# Mutating a minibinder against Paenibacillus acyl carrier protein

The target was acyl carrier protein from Paenibacillus.

Target sequence: MNQNNLSQDINIIRELISSLSEPSRSIDSITTELAIENDLGIDSLQFIRFILEAEERLNRNIFNVENIAEIVTVGDIFELIQK

Starting binder: SESERKVRKFRRRLIRDYRRKGGEITPAEIAELARELDDPEERRAAAYSLISRIRELGGDPEVADLLEERVKNQEKPSPELVVLAAMLFLKALQ

In silico complex, binder last:
Amino acid sequence: MNQNNLSQDINIIRELISSLSEPSRSIDSITTELAIENDLGIDSLQFIRFILEAEERLNRNIFNVENIAEIVTVGDIFELIQK
Amino acid sequence: SESERKVRKFRRRLIRDYRRKGGEITPAEIAELARELDDPEERRAAAYSLISRIRELGGDPEVADLLEERVKNQEKPSPELVVLAAMLFLKALQ
């Protein structure tokens, strides 16, 4: 995976998080320490939507049973992308 | 059929454990229940069964459609699709 693809993947994740947040946030405000549910307001329904859309747009199967349960922050997602 | 039996058993146990735990079942616990669905076609059947129930319960149609399209398009549906379908189903039960 090259740097352009990683940057594009990160931007895709930030776009999805931005649009699914409650209240919505600008892409630039999506930082790694923010908690998916507690800080960004993405509940379990929106998180399922995020997983499905992310894998489709990234064309990658990065989510599995084990890591889905362990995602808490935006940074956790970015770590999965970099593997 | 044997596949239908396994799917019914999984769904029955899912609902039972969900209720026993006061609505606090984790994706990992759902995955453990789904362990017996070791044939990709059993996983596809389980996901379709759950999606059908989500629609009956008035669950989010857009997310159900996204999930169904993913289940339809995977040659060998993965265990995480069953887990996601179960999570959506339990949300619709609420």

All structures and outcomes here were computed rather than measured, with each mutation judged by a model's prediction of the interface.

## 1. Glu80 to Gln

Mutating the binder's Glu80 to Gln gave predicted binding equivalent to the baseline, which at this point was the starting design. The change removed a negative charge from helix 5 but kept a polar side chain of similar size. Neither version could be placed reliably on the target, and Glu80 stayed.

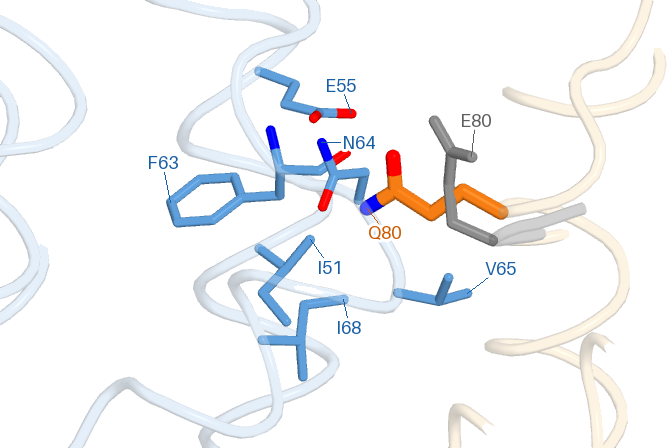
Glu80 to Gln near target Ile51, Phe63, Val65 and Ile68, with the old side chain in gray, the new one in orange and target residues in blue. Throughout, dashed lines are the polar contacts of just the one model drawn; the text counts only contacts that most of the models share.

## 2. Glu80 to Ser

With Ser in place of Glu80, the binder was expected to bind about equally well. Its position on the target remained uncertain, so there were no contacts to interpret. Neither neutralizing nor shortening this side chain had apparently been enough, and the baseline was unchanged.

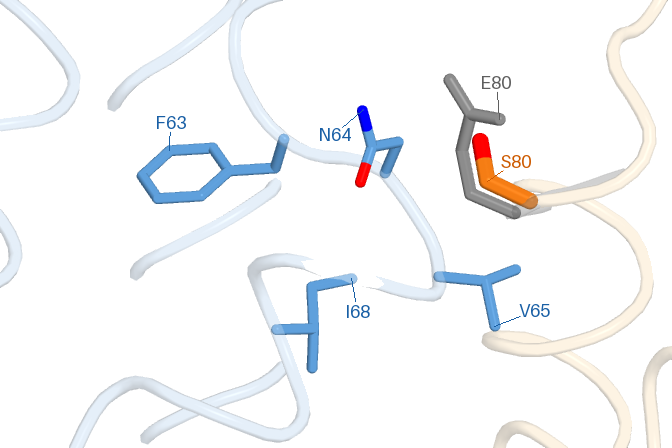
Glu80 to Ser, with target Phe63, Asn64, Val65 and Ile68.

## 3. Arg70 to Tyr

Arg70 to Tyr was a predicted loss for binding. It replaced a flexible, positively charged side chain on binder helix 4 with an aromatic one. With no dependable binding mode before or after, contacts could not explain the drop. Arg70 was retained.

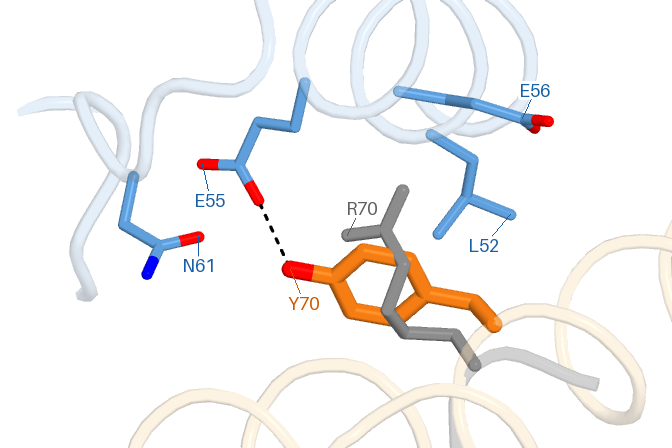
Arg70 to Tyr, with target Leu52, Glu55, Glu56 and Asn61.

## 4. Glu80 to Phe

For Glu80 to Phe, the computed change in binding was a large increase. The binder now took up a well-defined position, with the ring of Phe80 resting against the target's Ile51, Phe63, Asn64, Val65 and Ile68.

Apart from Asn64, that patch is hydrophobic. Burying it under a nonpolar ring shields greasy surface from water, whereas burying a carboxylate there would be costly. Since Gln and Ser had not helped, the gain probably came from adding hydrophobic bulk rather than just removing the charge. This design became the baseline.

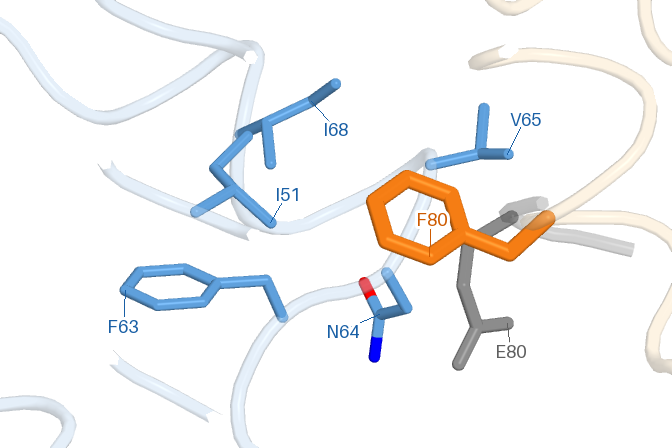
Glu80 to Phe, with target Ile51, Phe63, Asn64, Val65 and Ile68.

## 5. Leu90 to Gln

Against the Phe80 baseline, Leu90 to Gln was predicted to bind better. Neither side chain at this helix 5 position made a lasting contact with the target. Elsewhere, the binder's Met87 gained contact with target Ile68, and its Arg70 traded a hydrogen bond to the backbone of target Leu52 for one to Asn61.

The effect therefore looked indirect. A polar residue may have suited this spot outside the interface and let the helices settle differently, though the contacts did not establish that. Gln90 joined Phe80 in the baseline.

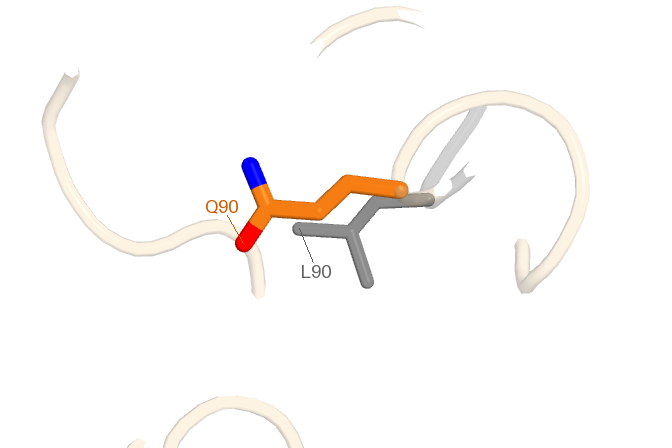
Leu90 to Gln, with no target residue close enough to be drawn.

## 6. Asn73 to Arg

Changing Asn73 to Arg left the binder expected to bind about as well as before. Asn73, on helix 4, had no persistent partner, while the longer Arg formed a salt bridge with target Glu56. Meanwhile, binder Arg70 left target Asn61 and returned to the Leu52 backbone.

Salt bridges near the edge of an interface often add little, because water already solvates both charges well. That may have applied here, or the shift at Arg70 may have offset a gain. Asn73 stayed.

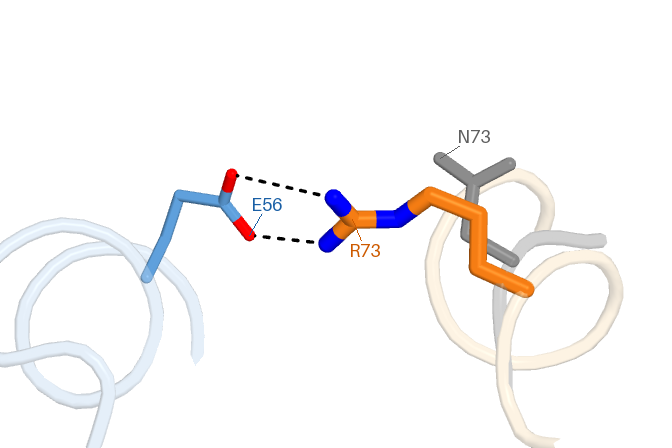
Asn73 to Arg, with target Glu56.

## 7. Pro27 to Ile

Pro27 to Ile counted as a loss for predicted binding. Both residues, on binder helix 2, touched target Ile68, but with Ile27 the binder's Met87 no longer did. The compact proline ring may have left room for both to share Ile68, or its rigid backbone may have helped position the helix. The mutation was dropped.

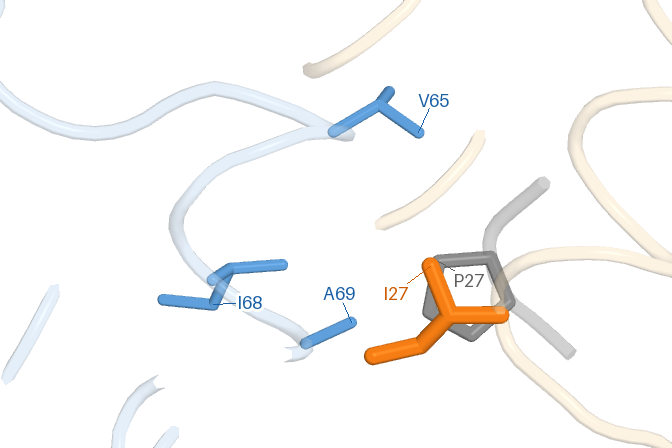
Pro27 to Ile, with target Val65, Ile68 and Ala69.

## 8. Pro79 to Ala

The modelled effect of Pro79 to Ala on binding was essentially none. Although it sat right beside Phe80 on binder helix 5, neither residue engaged the target consistently. The proline's rigidity did not seem necessary for presenting its neighbor, but Ala offered no advantage, so Pro79 remained.

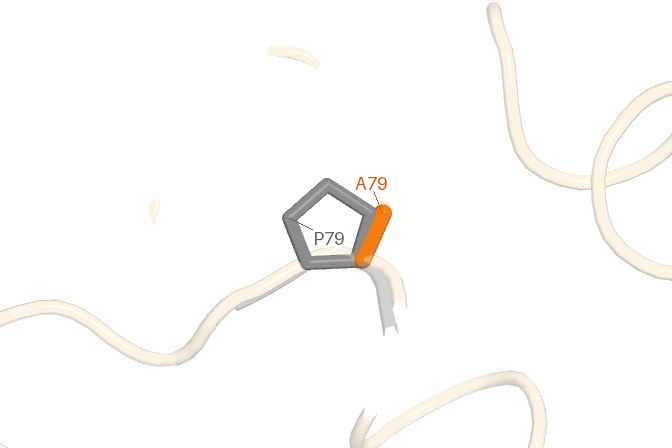
Pro79 to Ala, with no target residue near enough to show.

## 9. Val63 to Thr

Compared with the baseline, the binder's Val63 to Thr came out equivalent in predicted binding. Both side chains lay against target Arg49 from helix 4. Thr has nearly the shape of Val, with a hydroxyl replacing one methyl, and that added polarity was plausibly tolerable beside a charged residue. Val63 was kept.

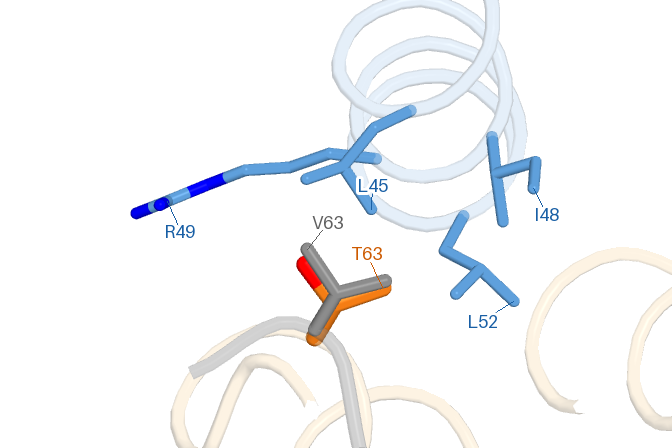
Val63 to Thr, with target Leu45, Ile48, Arg49 and Leu52.

## 10. Asp17 to Glu

If Asp17 was replaced by Glu, the prediction was for much the same binding. This helix 1 position had no regular contact with the target in either form. Keeping the charge and adding one methylene outside the interface gave little reason for a difference, and the baseline stood.

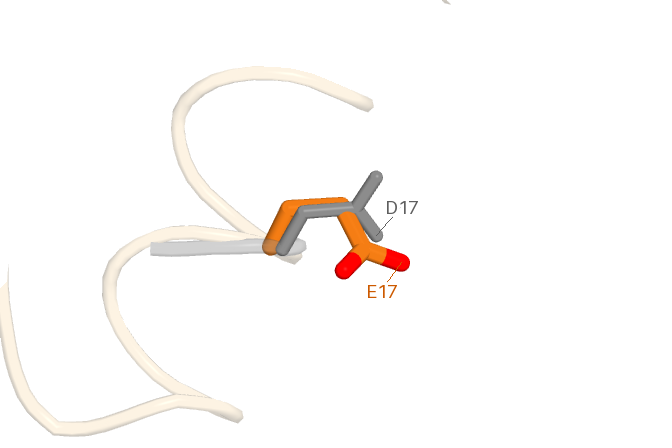
Asp17 to Glu, with no target residue within drawing range.

## 11. Phe80 to Leu

Phe80 to Leu was binding-neutral in the prediction. Leu still covered target Phe63, Asn64, Val65 and Ile68, but did not reach Ile51. Along binder helix 5, Leu84 picked up target Leu52, while Met87 lost Ile68 and Leu88 lost Ile48.

An aromatic ring was apparently not required, since a branched hydrophobe could cover most of the same patch. The result also suggested that losing the Met87 contact with Ile68 was not, alone, the explanation for step 7. Phe80 stayed in the baseline.

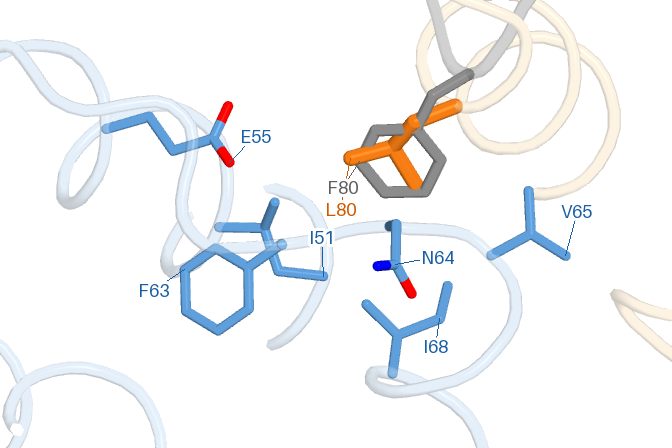
Phe80 to Leu, with target Ile51, Phe63, Asn64, Val65 and Ile68.

## 12. Leu67 to Arg

For Leu67 to Arg, the computed change in binding was a large decrease. Leu67 had pressed against target Leu52 from binder helix 4, and with Arg the complex no longer had a reliable arrangement. A long, charged side chain was probably a poor substitute in a leucine-to-leucine contact, where it would have to shed water to fit. Leu67 was retained.

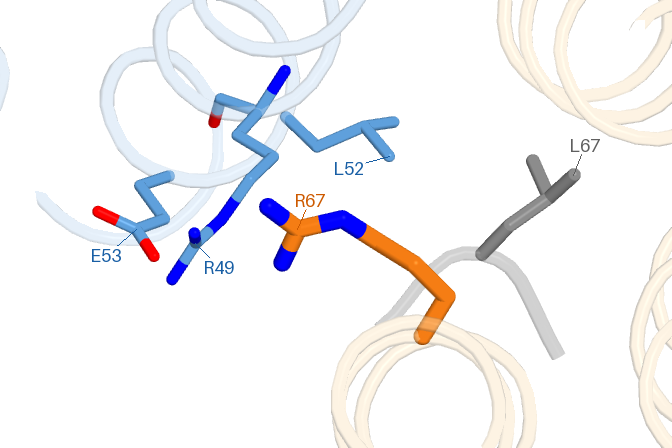
Leu67 to Arg, with target Arg49, Leu52 and Glu53.

## 13. Phe80 to Ser

Relative to the baseline, Phe80 to Ser was predicted to bind far worse. Ser touched only target Asn64, giving up Ile51, Phe63, Val65 and Ile68, and the binder's Pro27 also came away from Ile68. The contacts lost were precisely the hydrophobic ones, which supported the idea that position 80 worked as a nonpolar anchor. The mutation was discarded.

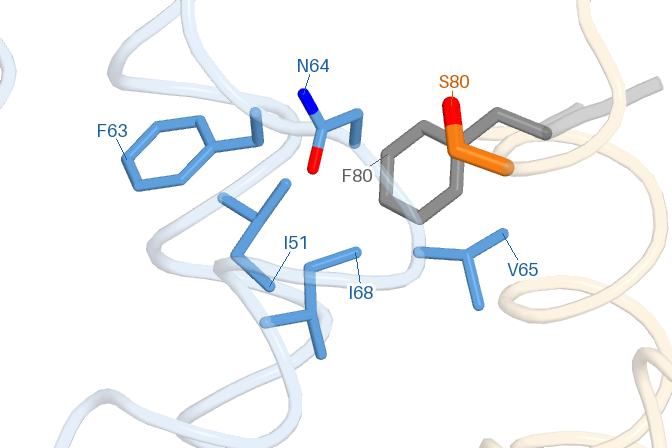
Phe80 to Ser, with target Ile51, Phe63, Asn64, Val65 and Ile68.

## 14. Leu66 to Tyr

With Leu66 changed to Tyr, the binder was expected to bind much more weakly. Leu66, on helix 4, had spanned target Leu52 and Glu53. Tyr kept only Glu53, and the binder's loop residue Asp60 lost contact with target Leu45. The larger, flat ring may have been unable to sit where Leu did, disturbing the neighboring part of the interface. Leu66 stayed.

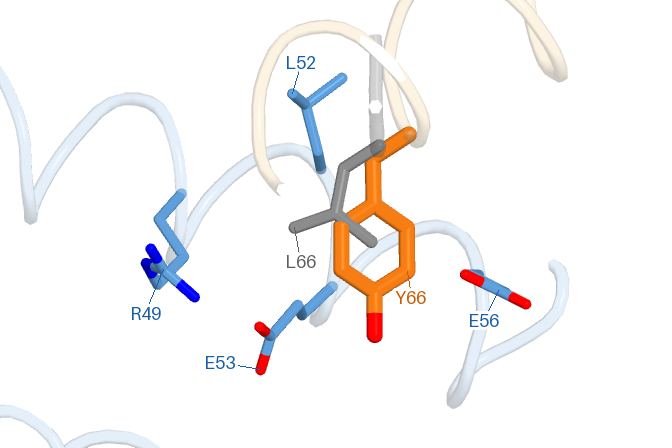
Leu66 to Tyr, with target Arg49, Leu52, Glu53 and Glu56.

## 15. Leu66 to Asn

Leu66 to Asn was a large predicted loss for binding. Asn still touched target Leu52 but no longer met Glu53. Its amide would make a poor partner for a leucine, and Asn is also less favorable in a helix. Taken with Tyr, this suggested that the site needed both the size and the nonpolar character of Leu, which was kept.

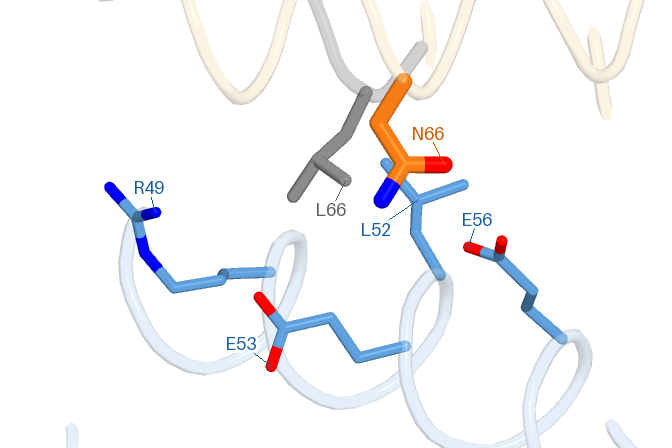
Leu66 to Asn, with target Arg49, Leu52, Glu53 and Glu56.

## 16. Pro27 to Phe

The modelled effect of Pro27 to Phe was a steep decrease in binding. Phe27 still met target Ile68, but binder Val83 lost Val65, and binder Met87 lost both Ile48 and Ile68. Bulk on helix 2 may have propped helix 5 away from the target. That would fit the milder penalty for the smaller Ile, although both mutations also removed proline's backbone constraint. Pro27 remained.

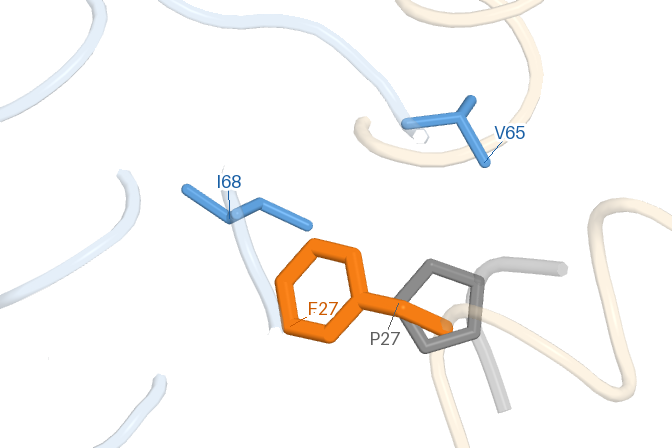
Pro27 to Phe, with target Val65 and Ile68.

## 17. Phe80 to Met

Set against the baseline, Phe80 to Met was predicted to bind worse. Met kept target Asn64, Val65 and Ile68 but missed Ile51 and Phe63, while binder Leu84 gained Leu52.

Leu80 had also missed Ile51 without a penalty, so contact with target Phe63 may have been the important difference. Met is hydrophobic, but its slim, flexible chain probably filled the site less well than Phe or Leu. Phe80 was retained.

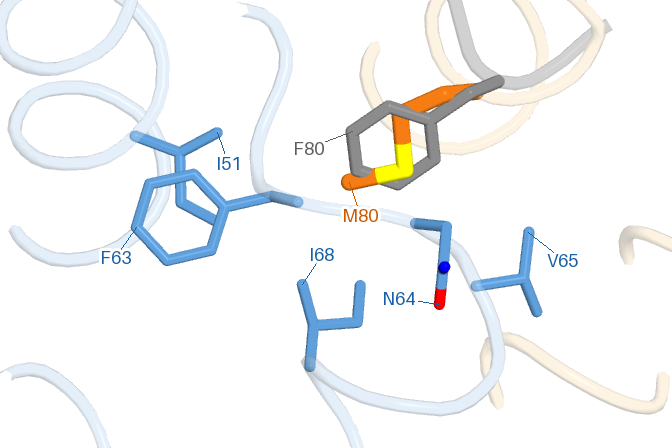
Phe80 to Met, with target Ile51, Phe63, Asn64, Val65 and Ile68.

## 18. Met87 to Tyr

When Met87 became Tyr, the binder was expected to bind far worse. Met87 had reached both target Ile48 and Ile68 from helix 5, whereas Tyr touched only Ile48. Binder Leu84 also shifted from target Ile51 to Ile48.

Losing the Ile68 contact had been tolerated in step 11, so the likelier problem was a rigid ring with a polar tip fitting badly and displacing its neighbors. Met87 stayed.

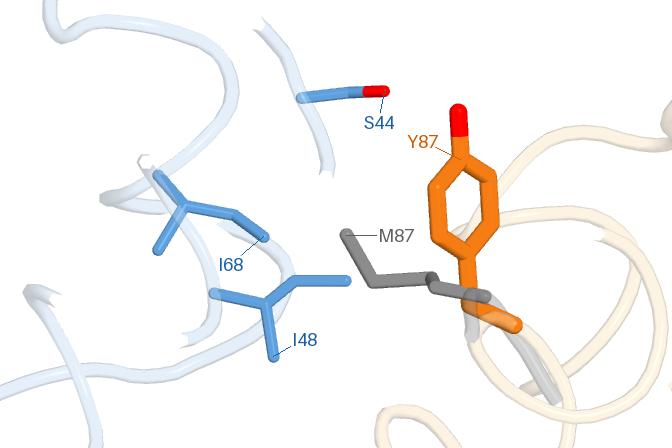
Met87 to Tyr, with target Ser44, Ile48 and Ile68.

## The final design and what this target wants

The best design was the baseline from step 5, carrying Glu80 to Phe and Leu90 to Gln. It had a confidently modelled interface and was predicted to bind far better than the start.

Final binder: SESERKVRKFRRRLIRDYRRKGGEITPAEIAELARELDDPEERRAAAYSLISRIRELGGDPEVADLLEERVKNQEKPSPFLVVLAAMLFQKALQ

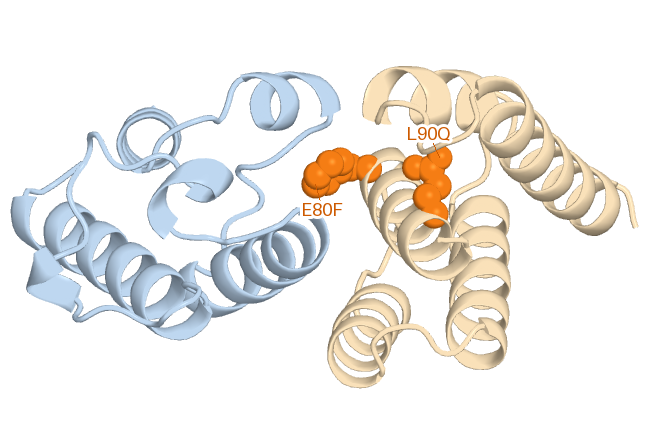
The final complex, with the target in pale blue, the binder in pale orange and the mutated side chains Phe80 and Gln90 as orange spheres.

The predictions favored covering the target's hydrophobic surface with closely fitting nonpolar side chains. Binder position 80 was the anchor, over target Ile51, Phe63, Val65 and Ile68. Phe or Leu suited it, Met less so, and Glu, Gln and Ser poorly. Flexible Met87 spanned target Ile48 and Ile68, supported by Val83 on Val65, Leu84 on Ile51 and Leu88 on Ile48.

On binder helix 4, the predictions favored Leu at both 66 and 67, against target Leu52. On helix 2, they preferred compact Pro27 against target Ile68, with Ala31 touching Val65. Away from the target, Gln was favored over Leu at binder position 90, for unclear reasons.

Polar contacts bordered this core. Binder Asp60 and Glu62 paired with target Arg49, Arg70 with Glu55 and Asn61, and Lys91 with Ser44. Their individual contributions were not tested in the final design, and an extra salt bridge to target Glu56 brought no predicted gain.

The changes to avoid, according to the predictions, were a small polar residue at binder position 66 or 80, a positive charge at 67, and a bulky aromatic ring at 27, 66 or 87.